# Mutating a nanobody against a CYTH domain

The target is a CYTH domain-containing protein. Its binding site combines β-strands with neighboring loops and mixes charged and hydrophobic side chains.

Target sequence: MGIEIERKYLIASAGWRDLVTATQLLRQGYLTAGSGVTVRVRTVDDRLGYITIKSGGSALARAEFEYEVPIADARQMLGYVRGAQIEKLRHLLDLPDGDWVVDEFQGRHAGLLIAEVELESPTRKLDLPDWLGDEVTGDPQYYNSSLAMLVGGEI

Starting nanobody: QVQLQESGGGLVQAGGSLRLSCAASGSTSSLLTMGWYRQAPGKLRELVAAITRRRLTTYADSVKGRFTISRDNAKNTVYLQMNSLKAEDTAVYYCNAKAFLDYKIHYYWGQGTQVTVSS

This is the structural model for those sequences.
């Protein structure tokens, strides 16, 4: 894939729950963190494993390289992550414009809800749902890598 | 896999109407949003209209009020009613479908149907 184009929003109300068509359990963590390139390990429903390499980039678009790996390897690599593992339910939404998900964080970040939309183009027009809160695209405090490094902390 | 087959294109005079159809076959239980894109020569492909399984819709500003998208989930078919056609609507129209398969979102495209609006 090469370039990830996405926007992130907080959630203002529960209207998104009626739109959910599928839910996945994501477990992930970071083998490297900080400035520059990040390396993330992720499992999906304890069935699929991925390694994702992201470079620095703009708030909207970042270089991304993602590779499926054997699930057994992904499980083992999660033991090597720096900071904490992130656990979240990713809810796929049935909306006509954009690929929307709502991430419902679990564990130490329980209560945090983040909507994300992946776009095929930075110029794609979006009709924003009325249940969205503030846009937080590019806000480092809501990066998963930052959340993983907040041991026992707050957002 | 999902296969998409468009029909209903053709030549029409300005002010006229056409109805496009797109029938899906294959793994159709995985289908989510279906819709129509168009591409005129020398231009980028653009969204025309989309409709979800629950019949939530969106339209490009250029077609609002003139085009209506609808869907028959039992037949796995999406329709585009195009009224008050203008020369600027001349393009190849592509059916598009989003599906959730193998824990991923996949996009499928038809081969396209030509719509030509004459003087």

Residues are numbered sequentially along each chain, not by an antibody scheme. Every structure and outcome here reflects a computer model's view of the interface rather than a laboratory measurement. Each design is made from, and compared with, the best so far, called the working design.

## R54→H

The binder's R54, in CDR2, hydrogen-bonds to the backbone of target D18. Following R54→H, the binder is predicted to bind about as tightly as before, and the working design stays. H54 gives up that bond and only grazes target D94, so the bond appears dispensable.

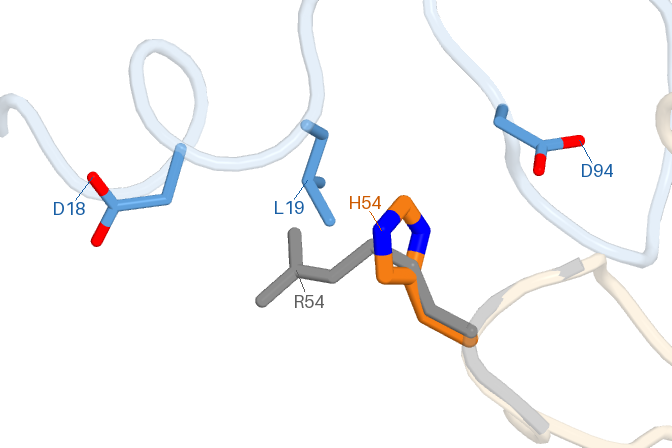
R54→H near target D18, L19 and D94, with the old side chain gray, the new one orange and target residues blue. Here and below, any dashes link polar atoms that lie close in one sampled model; the text counts only contacts that most of the models share.

## Y107→H

In CDR3, Y107 packs against target D99 and hydrogen-bonds to it. Y107→H makes for a better predicted binder and enters the working design. H107 keeps both interactions, while binder K98 gains a hydrogen bond to the backbone of target G98. The smaller ring may let its neighbors settle closer.

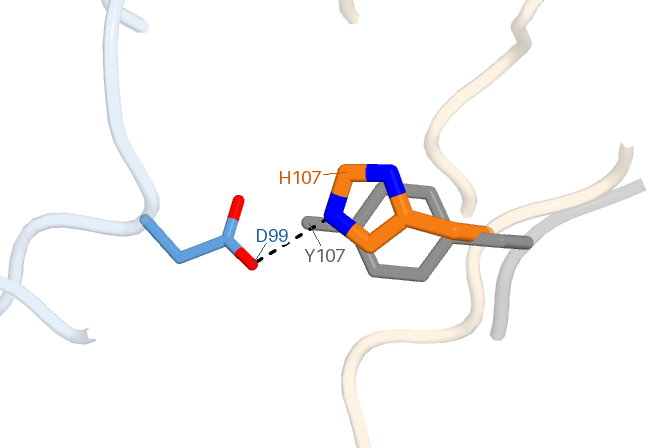
Y107→H beside target D99.

## T52→L + K98→R + F100→L + Y103→H

CDR2's T52 rests on the target's D94–P96 loop. In CDR3, K98 binds target G98 and D99, F100 packs on target A22, Q24 and L92, and Y103 contacts target Q24, D45, R47 and L48.

The binder bearing these mutations is predicted to engage the target far less tightly, and is discarded. No reliable pose emerges, so contacts cannot identify the cause. Crowding at position 52 and the loss of two large aromatic rings are both plausible.

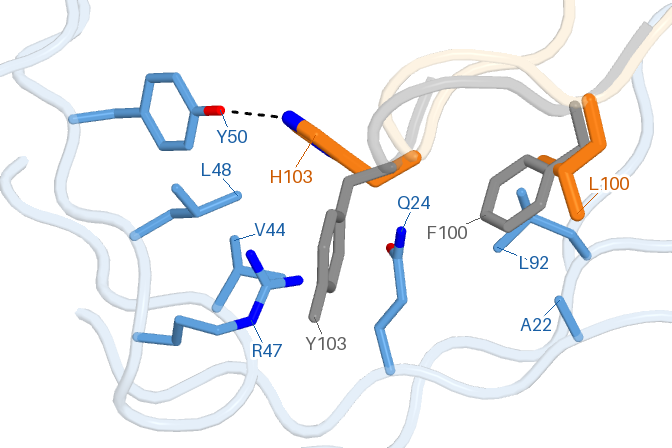
Y103→H and F100→L among target A22, Q24, R47, L48 and L92.

## T52→A + R53→K + K98→R

Binder T52 lies against the target's D94–P96 loop, R53 brushes target D94, and K98 forms a salt bridge with target D99. Following these mutations, binding is predicted to tighten, and all three are carried forward.

A52 packs on target D94, to which the backbone of K53 now hydrogen-bonds. R98 keeps the salt bridge and bonds to the backbone of target L95 and G98, although binder H107 loses its packing on target D99. Alanine may allow a closer approach, and arginine offers more hydrogen-bond donors than lysine, but their effects are not separated.

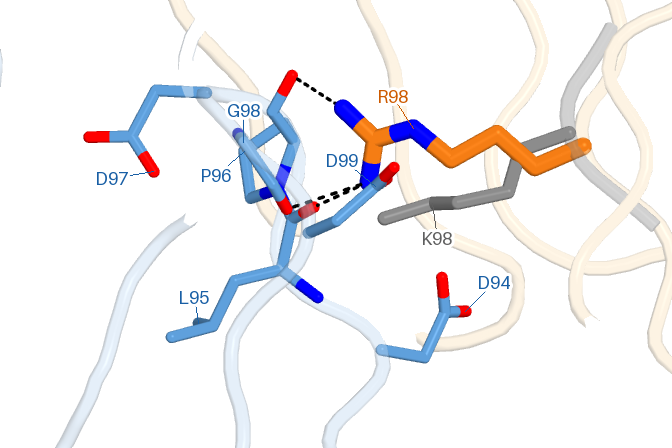
K98→R against the target stretch from D94 to D99.

## R54→G + R55→G + L56→R + I105→V

In CDR2, R54 bonds to the backbone of target D18, R55 has no stable contact, and L56 packs on target P96. CDR3's I105 touches target L92. These mutations make for a better predicted binder, which becomes the working design.

The backbone of G54 hydrogen-bonds to target D94, R56 spans target L19 and P96, and V105 still touches target L92. Binder Y103 gains target V44 and binder K104 pairs with target E66, while binder L32 loses its packing on target T21. The glycines may help CDR2 bend around the target loop, though no mutation is isolated.

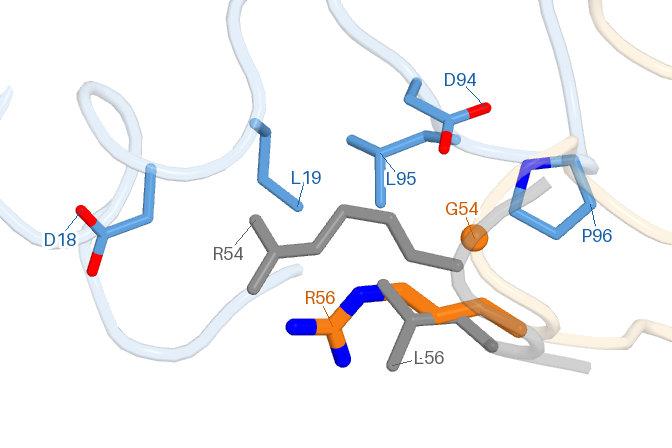
L56→R and R54→G near target D18, L19, D94 and P96.

## T28→I + L101→E + H106→E

Neither T28 in CDR1 nor L101 and H106 in CDR3 make steady contact with the target. The binder bearing these mutations is predicted to engage about as tightly as the working design, which is retained.

The new side chains make no steady contact either. Elsewhere, gains and losses seem to cancel: binder Y103, for example, picks up target R42 and Y50 but releases target Q24 and D45.

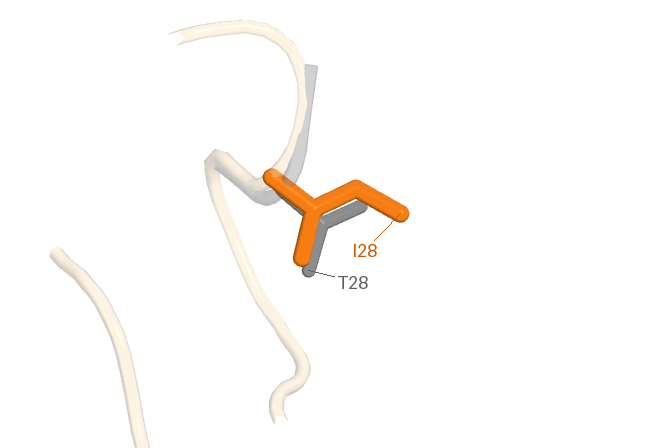
T28→I, with no target residue close enough to be drawn.

## L31→I + T58→W + L101→E + H106→E

CDR2's T58 packs on target P96 and D97, whereas binder L31, L101 and H106 lack stable contacts. Following these mutations, the binder is expected to bind more tightly, and all four join the working design.

W58 covers target P96 and D97 and extends to R124 and D127, bridging two target loops. Binder D102 gains a backbone hydrogen bond to target Q24 and a salt bridge with target R47, a residue to which binder Y103 no longer bonds. The broad indole ring is the likeliest contributor, since the other new side chains make no steady contact, but it is not tested alone.

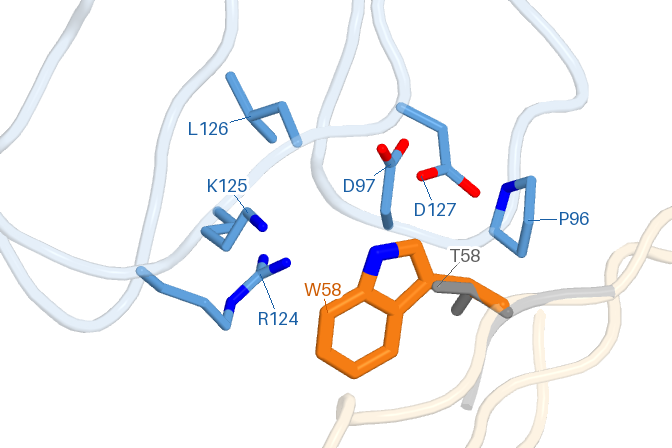
T58→W beside target P96, D97, R124 and D127.

## A52→R + R98→V + D102→S + V105→M

Binder A52 sits against the target's D94–P96 loop. In CDR3, R98 and D102 form salt bridges with target D99 and R47 respectively, and V105 packs on target D99. These mutations make for a far worse predicted binder and are dropped.

V98 and S102 barely reach the target, so both salt bridges vanish. R52 forms a new one with target D94 and M105 adds target L92, but binder K53 and G54 lose their backbone bonds to target D94. The long arginine may prop CDR2 away from its seat.

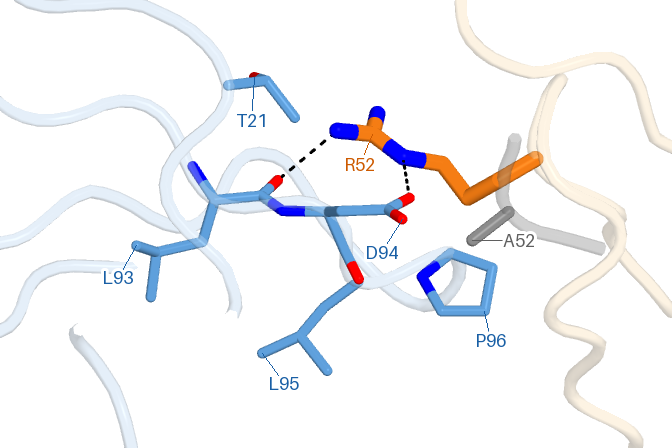
A52→R near target L93, D94, L95 and P96.

## R98→S + F100→L + D102→Y + Y103→M

Alongside the salt bridges of binder R98 and D102, F100 covers target A22, Q24 and L92. Y103 packs on target V44 and Y50 and hydrogen-bonds to target R42 and E66. The binder bearing these mutations is predicted to engage far less tightly, so the working design stands.

The pose shifts. S98, L100 and Y102 make only glancing contact, and M103 moves toward target Q24, D45 and L48. Removing charges and rings together probably leaves CDR3 poorly anchored.

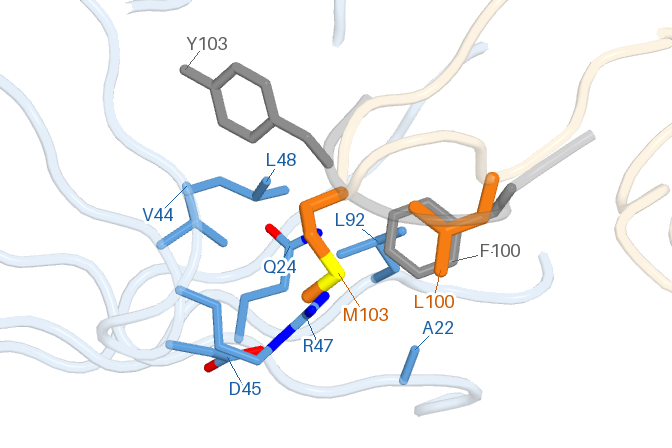
Y103→M and F100→L among target A22, Q24, V44, L48 and L92.

## W58→Q + D102→F + V105→R

Binder W58 bridges two target loops, D102 pairs with target R47, and V105 rests on target D99. Following these mutations, predicted binding is much weaker, and none is kept.

Q58 hydrogen-bonds to target R124 and the K125 backbone but offers less packing surface. F102 bonds to target Y50 through its backbone and cannot form a salt bridge. R105 pairs with target E118 yet sits near the like-charged target R90. The new polar contacts apparently fail to repay these costs.

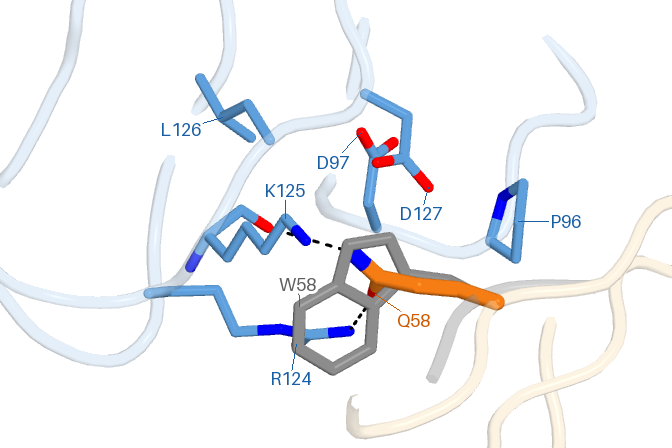
W58→Q beside target P96, D97, R124 and K125.

## T33→K + A52→K + T57→L + Y103→M

CDR1's T33 and CDR2's A52 both pack on target P96, which binder T57 only skims. Binder Y103 holds target R42, V44, Y50 and E66. These mutations make for a far worse predicted binder and are rejected.

There is no trustworthy pose to interpret. Two lysines may crowd the proline, and methionine lacks tyrosine's ring and hydroxyl.

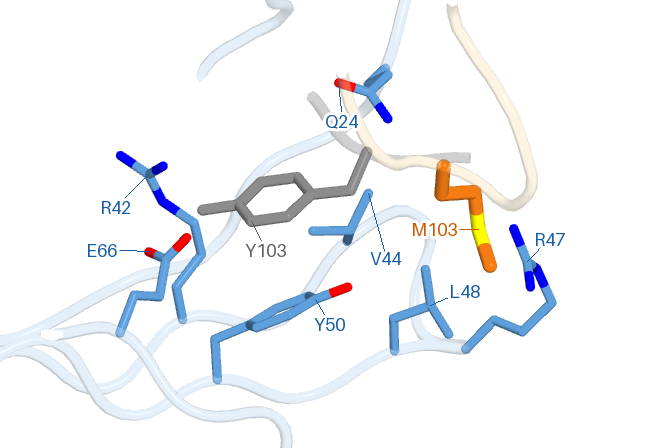
Y103→M, laid onto the working design's pose, near target R42, V44, Y50 and E66.

## G54→N + T57→N + F100→I

The backbone of binder G54 bonds to target D94, T57 lies at the interface's edge, and F100 covers target A22, Q24 and L92. The binder bearing these mutations is expected to engage far less tightly, and is set aside.

N54 adds hydrogen bonds to target D94, and N57 remains peripheral. I100 touches only target L92, however, and binder D102 loses its hold on target Q24, R47 and L48. This suggests that the phenylalanine ring also helps position neighboring CDR3 residues.

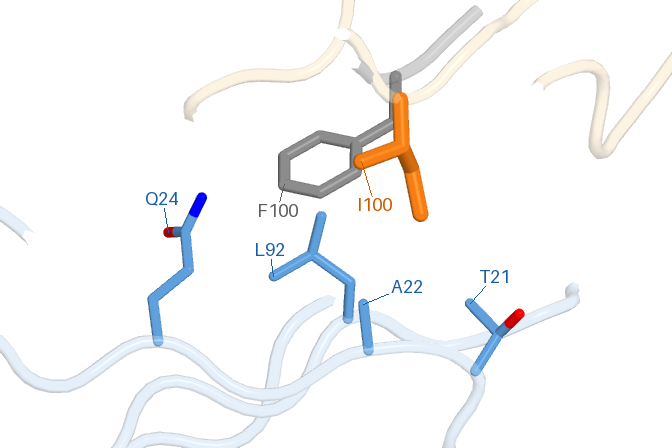
F100→I near target A22, Q24 and L92.

## A52→K + F100→L + H107→F

Binder A52 nestles against the target's D94–P96 loop, F100 lies across target A22, Q24 and L92, and H107 hydrogen-bonds to target D99. Following these mutations, predicted binding falls sharply, and the working design is unchanged.

K52 still touches the loop, but the backbone bonds from binder K53 and G54 to target D94 disappear, as they do with R52. L100 retains only target L92, and F107 has no polar group to bond with target D99. Each loss could contribute.

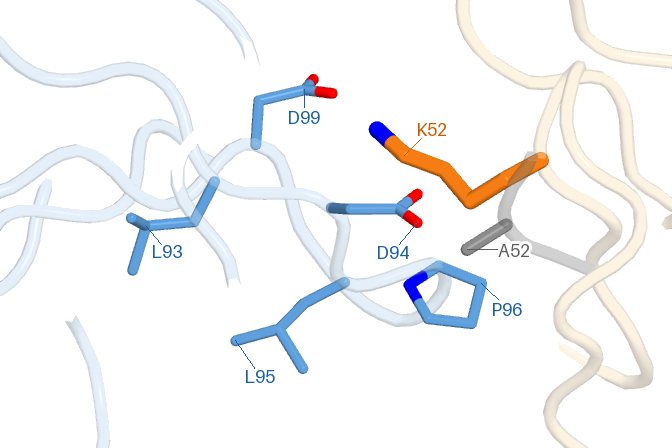
A52→K beside target D94, L95 and P96.

## T57→W

CDR2's T57 makes only fleeting contact with target P96 and D127. T57→W makes for an essentially unchanged predicted binder and is not adopted. W57 merely grazes target P96, and binder T33 loses its packing there. A large ring seems to add little where it finds no surface to cover.

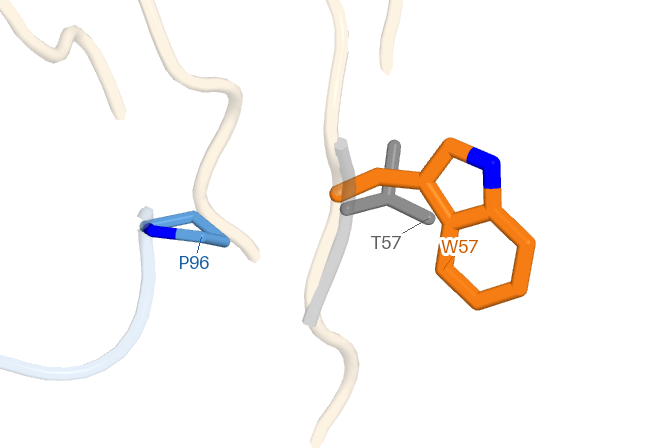
T57→W near target P96.

## L32→I

CDR1's L32 lightly touches target T21. The binder bearing L32→I is predicted to engage less tightly, so leucine stays.

I32 actually packs on target T21 and D94. Meanwhile, binder R98 trades its backbone bond to target P96 for one to target L93, and binder D102 loses its bond to target Q24. The β-branched side chain may disturb CDR3's placement, though the contacts do not settle the matter.

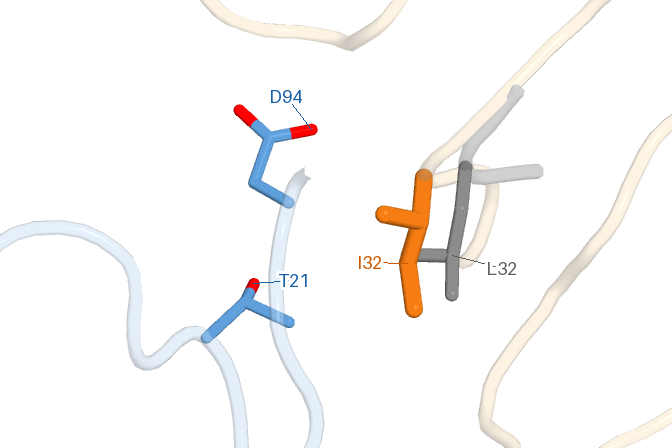
L32→I beside target T21 and D94.

## What this target wants

The best design overall is the one produced by L31→I + T58→W + L101→E + H106→E, with the earlier accepted mutations. It has a confidently modelled interface and is predicted to bind far better than the starting nanobody.

Final sequence: QVQLQESGGGLVQAGGSLRLSCAASGSTSSILTMGWYRQAPGKLRELVAAIAKGGRTWYADSVKGRFTISRDNAKNTVYLQMNSLKAEDTAVYYCNARAFEDYKVEHYWGQGTQVTVSS

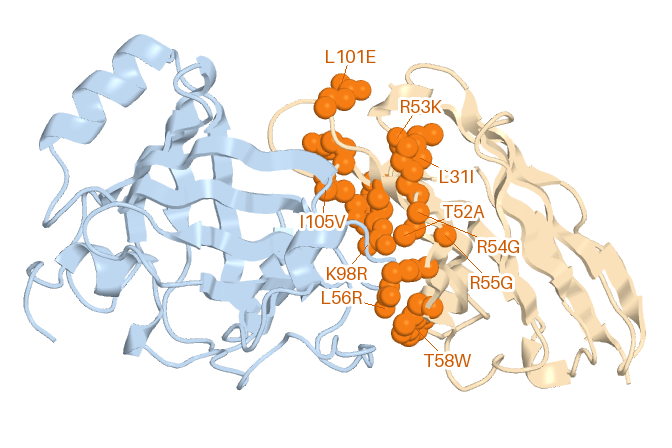
The final complex, with the target pale blue, the binder pale orange and side chains that differ from the start as orange spheres.

The predictions favor a CDR2 that fits closely around the target's D94–P96 loop: a small residue at binder position 52, backbone hydrogen bonds from 53 and 54, and a broad tryptophan at 58 reaching toward target R124 and D127.

In CDR3, they favor aromatic rings at 100, over target A22, Q24 and L92, and at 103, where tyrosine both packs and hydrogen-bonds. Complementary polar groups surround these rings. Binder R98 and H107 meet target D99, binder D102 meets target R47, and binder K104 meets target E64 and E66.

The predictions disfavor long side chains at binder position 52, replacing the ring at 100 or 103, removing the charge at 98 or 102, and isoleucine at 32. All but the last are inferred from combined mutations. Extra contacts at a mutated residue seem to help only when the rest of the interface keeps its fit.